# Nanobody variants against a GST C-terminal domain-containing protein

The target is a GST C-terminal domain-containing protein from Mesangiospermae.

Target sequence: MNCYSEDRGSKIFSSFIKFLKSKDPNDGSEQALVDELSSLDQHLKDNGPFINGEAISAADLSLAPKLFHLETCLSHFKGWNVPENLTHVHAYMKLLFEQESFKKTKAEKQYVIAGWEPKVNA

Starting nanobody, numbered sequentially along the chain: QWQLVESGGGLVQAGGSLRLSCTASGFNFNINSMGWYRQTAGNEREWVAFIFFNGLTVYADSVKGRFTISRDNAKNTVYLQMNSLKPEDTAVYYCATDDYENGGEFSWGQGTPVTVSS

Structure prediction before any mutation:
């Protein structure tokens, strides 16, 4: 079991949800998410391009879809994107999501947004 | 809630083939990524094959070239075609998904046993 993916993916995803639902710009939820993503960026810099090195592993299968939901929902609902200086996180997302077979990116984002919209507006 | 039901397991001779199916019910299958995992007694589940919602497939090294994962979104079904089976492929096979309509928690099927005899 890869301890990194279970703990880090859960913290990133819980921080994403807190920031997504946040109505108070001063509650620290944005910075908490940035801190988690910065830790991931450093990990990928030191150990990448995948979570456990040169080959994809179970950690990536858990984490990569969560990052896609995070970027899609925060862009739409908050006007927010992963900071551009987190270049290893951006490269990682491209590595797994912008493969040559990726076709319905806009349609997939619309489904993701619709699925999250009731949770955001509740 | 998601329900995942695996089928297609059984007993097969080494060198043979099996096709596993996993049918999801409940929510929009089109945006879920799906994986096949396997588990032998006394061990943790190990990843076998994964298909992302955008169609990208990835495989564990031990099954590359022998196993193929595919999906049929109209039937809410993911498949694992297992060819050139070896005794070491003997395991209970599970399908799994991140259910991101419910906060991204993993959902698992009940498993389908596969036995490969030598």
């Amino acid at each position: 079991m890869n301890c990194y993916s279970e703990d880090r993916g859960s913290k990133i995803f819980s921080s994403f949800i807190k920031f997504l639902k946040s109505k108070d710009p001063n509650d620290g939820s944005e910075q908490a998410l940035v801190d988690e993503l910065s830790s991931l960026d450093q990990h990928l810099k030191d150990n990448g391009p995948f979570i456990n090195g040169e080959a994809i592993s179970a950690a990536d299968l858990s984490l990569a879809p969560k990052l896609f939901h995070l970027e899609t929902c925060l862009s739409h609902f908050k006007g927010w994107n992963v900071p551009e200086n987190l270049t290893h996180v951006h490269a990682y997302m491209k590595l797994l999501f912008e493969q040559e077979s990726f076709k319905k990116t806009k349609a997939e984002k619309q489904y993701v947004i619709a699925g999250w919209e009731p949770k955001v507006n509740a | 809630q998601w329900q995942l039901v695996e089928s297609g397991g059984g007993l097969v001779q080494a060198g043979g083939s099996l096709r596993l199916s996993c049918t999801a019910s409940g929510f929009n299958f089109n945006i879920n990524s799906m994986g096949w995992y396997r588990q032998t007694a006394g061990n943790e589940r190990e990843w076998v094959a994964f298909i992302f919602f955008n169609g990208l497939t990835v495989y564990a090294d031990s099954v590359k070239g022998r196993f193929t994962i595919s999906r049929d979104n109209a039937k809410n079904t993911v498949y694992l075609q297992m060819n050139s089976l070896k005794p070491e492929d003997t395991a209970v096979y599970y399908c799994a998904t991140d259910d991101y309509e419910n906060g991204g928690e993993f959902s698992w099927g009940q498993g389908t046993p596969v036995t490969v005899s030598s």

All structures and changes in binding described here are predictions rather than measurements.

## CDR3 and its neighbours

Trial 1 makes the binder replacement Tyr100His, and the modelled interaction is essentially unchanged. In CDR3, tyrosine rests against target His69, while histidine keeps that contact and also reaches Trp116. Either ring seems to serve, and the starting design remains the current lead.

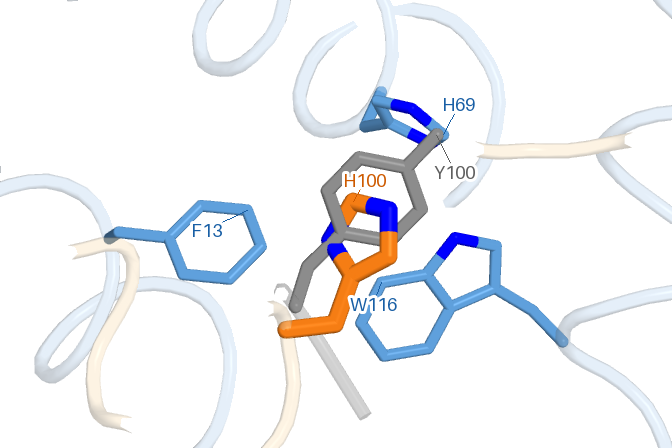
Tyr100His near target Phe13, His69 and Trp116, with the old side chain overlaid in gray, the new one in orange and target residues in blue. These views use one predicted model apiece and draw its polar contacts as dashes; the text goes by what most predictions agree on, which may be fewer bonds.

Trial 2, Phe50Leu/Tyr100Thr, makes the nanobody less likely to bind, by the model. It removes the CDR2 ring on target Leu61 and the CDR3 ring on His69, and no reliable pose emerges. Lost aromatic surface is a plausible cause, but the two effects cannot be separated.

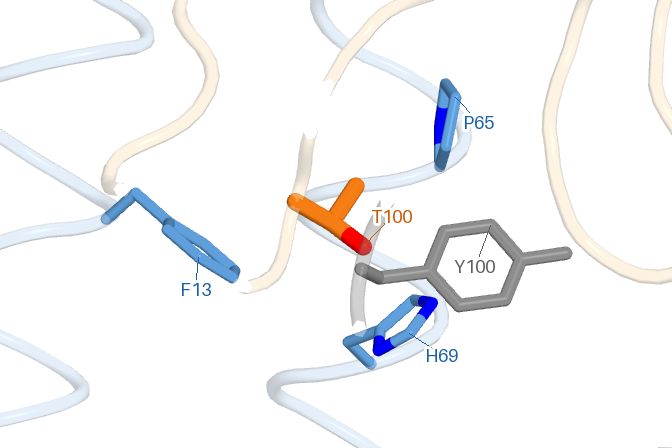
Tyr100Thr with target Phe13, Pro65 and His69.

With Asn30Ser/Glu101Asp in trial 3, predicted binding stays about level. In CDR1, Ser30 settles against target Tyr111, which asparagine only grazes, and in CDR3, Asp101 turns a marginal contact with target Lys119 into a salt bridge. These added contacts bring no clear benefit, and neither replacement is kept.

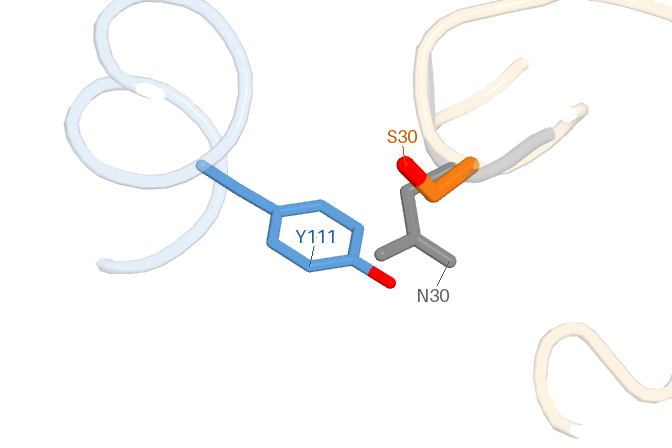
Asn30Ser beside target Tyr111, with the old binder overlaid on the new pose.

## CDR2 and the surface around target Leu61

Trial 4 introduces Leu56Lys/Val58Phe, and the modelled interaction gets much stronger. Where Leu56 lies against target Gln99, Lys56 hydrogen-bonds to the backbone of Leu95 and Leu96, near a helix end where carbonyls can welcome a positive charge. Val58 touches only target Leu61, whereas Phe58 spans Ile56, Leu61 and Leu96. Binder Phe53 and Asn54 also gain contact with target Phe97. Fuller coverage of this hydrophobic patch probably helps, and the pair is carried forward in the current lead.

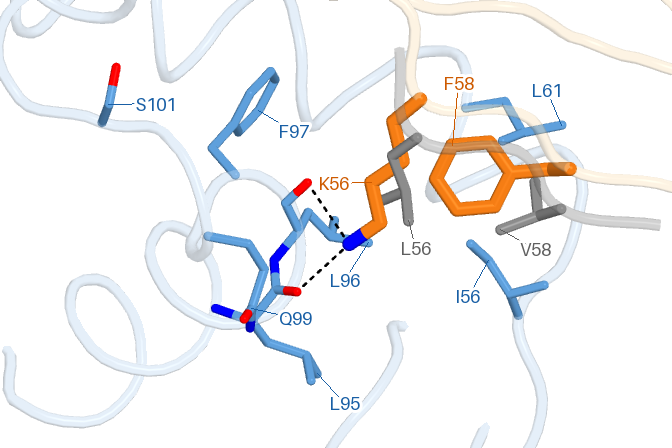
Leu56Lys/Val58Phe among target Ile56, Leu61, Leu95, Leu96 and Gln99.

Phe52Tyr, in trial 5, weakens the predicted interaction. Binder Phe52 sits among target Leu61, Ala64, Pro65 and Phe97. Tyrosine hydrogen-bonds to the Leu61 backbone and touches Pro65 and Phe102, but the pose shifts and binder Lys56 loses its bond to target Leu96. Accommodating a hydroxyl in this nonpolar site apparently costs more than it returns, so phenylalanine stays.

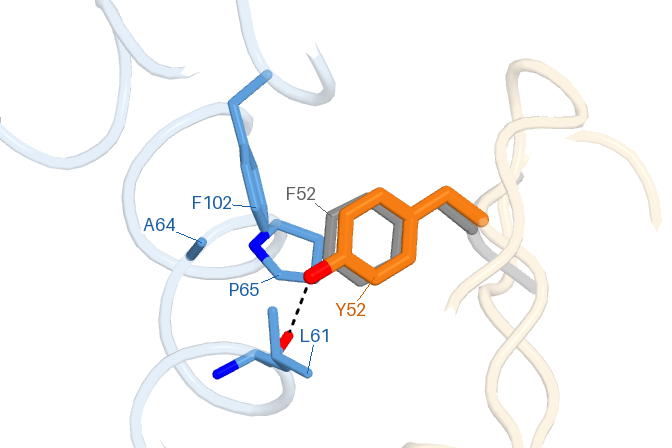
Overlay of Phe52Tyr with target Leu61, Ala64, Pro65 and Phe102.

## Binder Gly104 and the aromatic contacts

Trial 6 tests Gly104Tyr, which the model finds far less likely to bind. The backbone of this CDR3 glycine hydrogen-bonds to target Lys66. Tyrosine finds no stable partner, and binder Ile31 and Phe52 lose their contacts with target His69 and Leu61, respectively. The loop may need glycine's small size or conformational freedom.

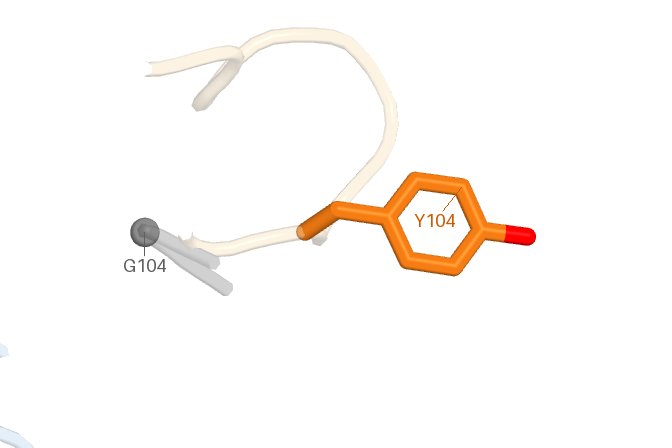
Overlay of Gly104Tyr, with no target residue near enough to draw.

In trial 7, Phe58Gln/Gly104Gln, the modelled interaction becomes much weaker. The variant cannot be placed with confidence, so its contacts are unknown. It gives up both the ring covering target Ile56, Leu61 and Leu96 and the glycine bonded to Lys66, and either loss could matter.

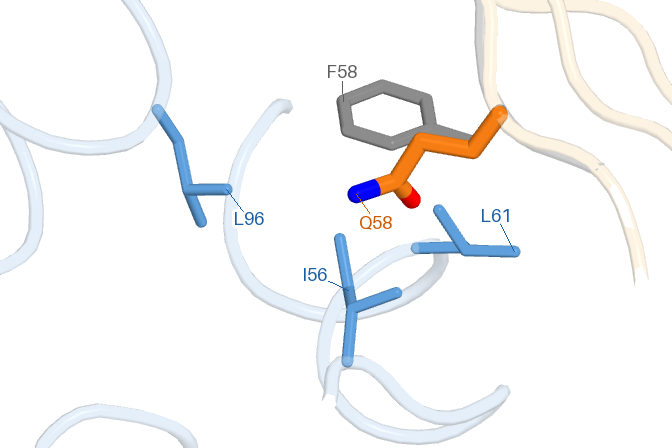
Phe58Gln laid onto the earlier pose, with target Ile56, Leu61 and Leu96.

Trial 8 combines Phe53Ser/Tyr100Leu, and predicted binding falls sharply. In the current lead, Phe53 touches target Pro65, Phe68, His69 and Phe97, while Tyr100 lies against Phe13, His69 and Trp116 and hydrogen-bonds to His69. With both rings gone there is no trustworthy pose, and this trial cannot apportion the loss.

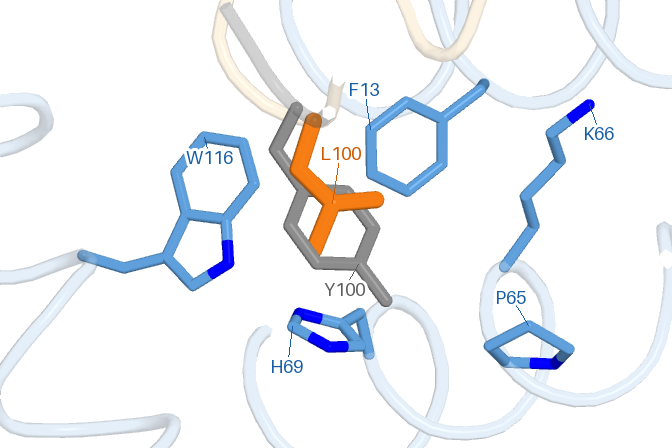
Tyr100Leu with target Phe13, Pro65, Lys66, His69 and Trp116.

Phe52Tyr/Tyr100Val, trial 9, is much less likely to bind, by the model. Again the pose is unresolved. Tyrosine at 52 is already unfavorable alone, and the steeper drop suggests that a short, branched valine cannot replace the ring against target Phe13, His69 and Trp116.

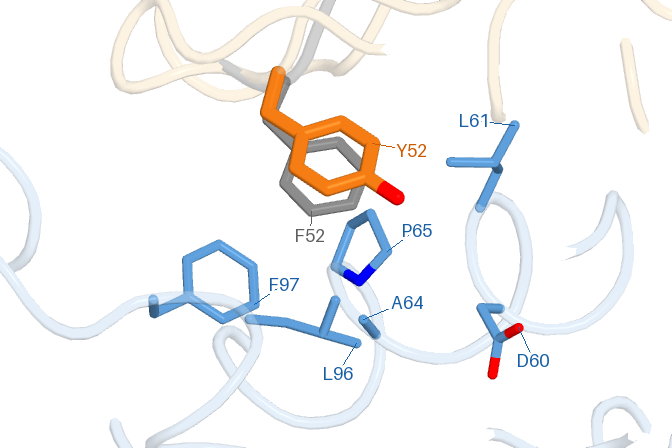
Phe52Tyr laid onto the earlier pose, near target Leu61, Ala64, Pro65 and Phe97.

Trial 10 makes Phe58Leu alone, and the modelled interaction gets far weaker. Leucine keeps target Leu61 but misses Ile56 and Leu96, and binder Phe52 comes away from target Leu61, Ala64 and Phe97. Hydrophobicity alone seems insufficient: the broad ring probably both spans the patch and helps seat Phe52. The trial 4 design remains the current lead.

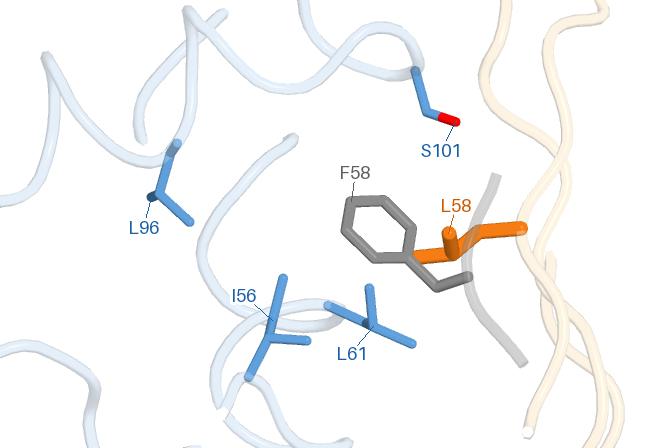
Phe58Leu with target Ile56, Leu61, Leu96 and Ser101.

## CDR1, CDR2 and the surface from target Leu61 to Glu108

Trial 11 brings Asn30Arg/Asn54Met, which strengthens the modelled interaction. Asn30 hardly reaches target Tyr111, whereas arginine lies against it and forms a salt bridge with Glu108. Met54 keeps asparagine's contact with target Phe97 and adds Phe68 and Glu108. Charge pairing and a longer nonpolar side chain may both contribute, even as binder Tyr100 loses its hydrogen bond to target His69. This becomes the current lead.

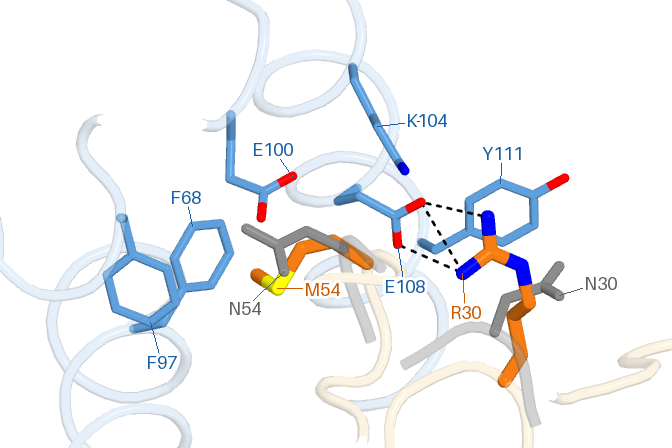
Asn30Arg/Asn54Met with target Phe68, Phe97, Glu108 and Tyr111.

After Phe52Tyr/Gly104Gln in trial 12, the model rates binding far less likely. Tyr52 again bonds to the target Leu61 backbone in a shifted pose, while Gln104 lacks glycine's bond to target Lys66 or any lasting contact. Binder Arg30 also loses its salt bridge. This fits the earlier results at both positions, and neither replacement is kept.

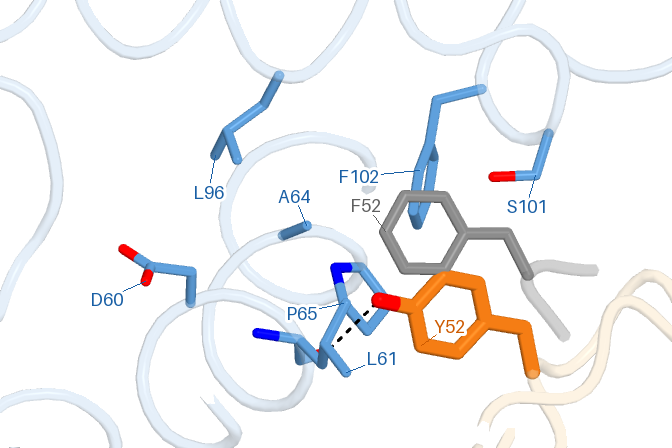
Phe52Tyr among target Leu61, Ala64, Pro65 and Phe102.

Trial 13, Arg30Ser/Met54Asn, gives a weaker predicted interaction. Ser30 hydrogen-bonds to target Tyr111 and Asn54 to Glu108, but the arginine salt bridge and methionine's contacts with target Phe68 and Phe97 disappear. The short polar side chains seem a poor exchange, so Arg30 and Met54 stay.

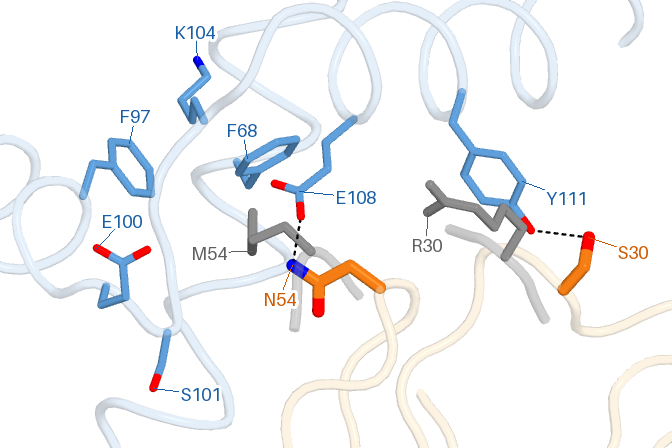
Arg30Ser/Met54Asn with target Phe68, Phe97, Glu108 and Tyr111.

Trial 14 makes Phe53Ser alone, and the nanobody is more likely to bind, by the model. The ring's contacts with target Pro65, Phe68, His69 and Val112 give way to a hydrogen bond from serine to Glu108, and binder Glu101 gains a salt bridge with target Lys119. A small donor may suit this acidic neighbourhood better than a bulky ring. That points toward Tyr100Leu as the liability in trial 8, although that variant also lacks Arg30 and Met54. Ser53 joins the current lead.

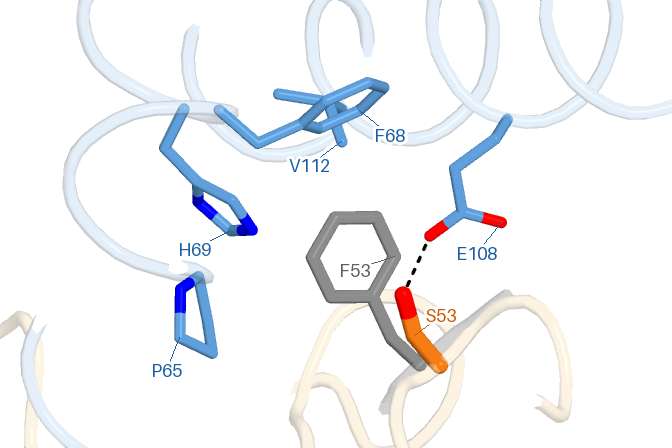
Phe53Ser with target Pro65, Phe68, His69, Glu108 and Val112.

With Ile31Leu/Ser53Gly in trial 15, the modelled interaction weakens. In CDR1, Leu31 still touches target His69 and Val112 but loses isoleucine's contact with Tyr111 and its backbone hydrogen bond to His69. Gly53, lacking a hydroxyl, only brushes target Glu108. Either loss could explain the decline, and the current lead stands.

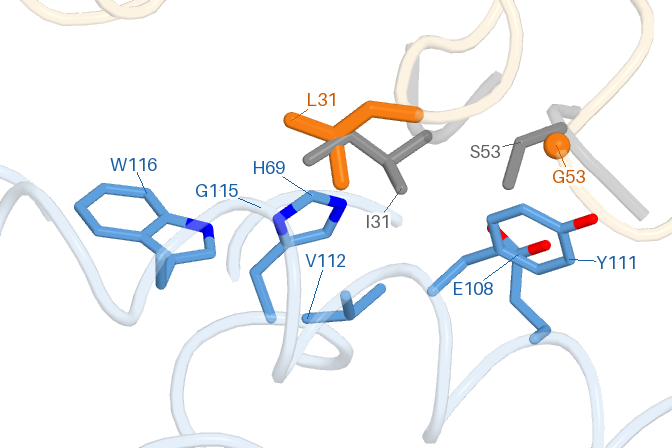
Ile31Leu/Ser53Gly with target His69, Glu108, Tyr111 and Val112.

Trial 16, Phe50Tyr/Ser53Asn, lowers the predicted likelihood of binding. Tyr50 rests on target Leu61 as phenylalanine does, and Asn53 retains the hydrogen bond to Glu108, so the contacts do not explain the result. Neither replacement is kept.

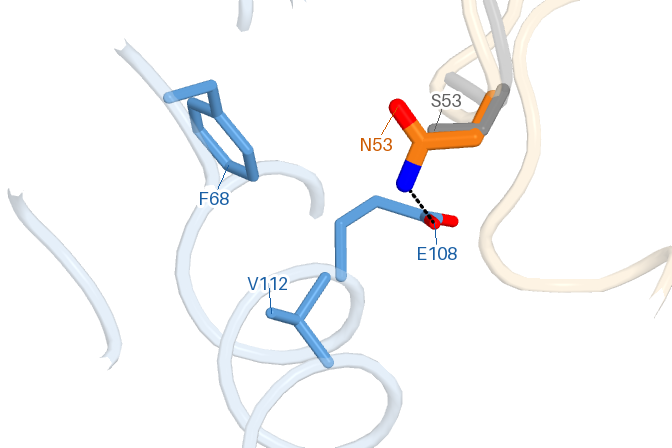
Ser53Asn with target Phe68, Glu108 and Val112.

## The whole interface

The best design overall comes from trial 14 and carries Asn30Arg/Phe53Ser/Asn54Met/Leu56Lys/Val58Phe. Its modelled interaction is much stronger than the starting design's, and its interface is predicted with moderate confidence.

Final sequence: QWQLVESGGGLVQAGGSLRLSCTASGFNFRINSMGWYRQTAGNEREWVAFIFSMGKTFYADSVKGRFTISRDNAKNTVYLQMNSLKPEDTAVYYCATDDYENGGEFSWGQGTPVTVSS

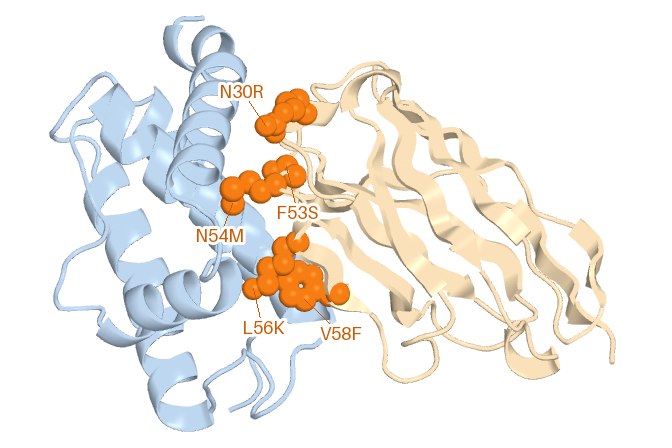
The final complex, with the target pale blue, the binder pale orange and side chains that differ from the start as orange spheres.

The predictions favor aromatic cover of the target's hydrophobic surface around Leu61 and Pro65, supplied by binder Trp47, Phe50, Phe52 and Phe58. Single replacements support phenylalanine at both 52 and 58. In CDR3, they favor a ring at 100, tyrosine or histidine, against target His69, and glycine at 104, which joins Asp98 in holding target Lys66.

Around target Glu108, the preferred set is a small hydrogen-bond donor, serine, at 53, a positive arginine at 30 and a flexible, nonpolar methionine at 54. Binder Ile31 meets target His69 and Tyr111, and Lys56 bonds to the target Leu96 backbone. Positions 30, 31, 54 and 56 change only in pairs, so their individual worth is less certain.

The predictions argue against a hydroxyl on the ring at 52, a smaller side chain at 58, bulk at 104 and, on paired evidence only, a nonaromatic residue at 100. They also caution against adding a hydrogen bond at the expense of the surrounding packing.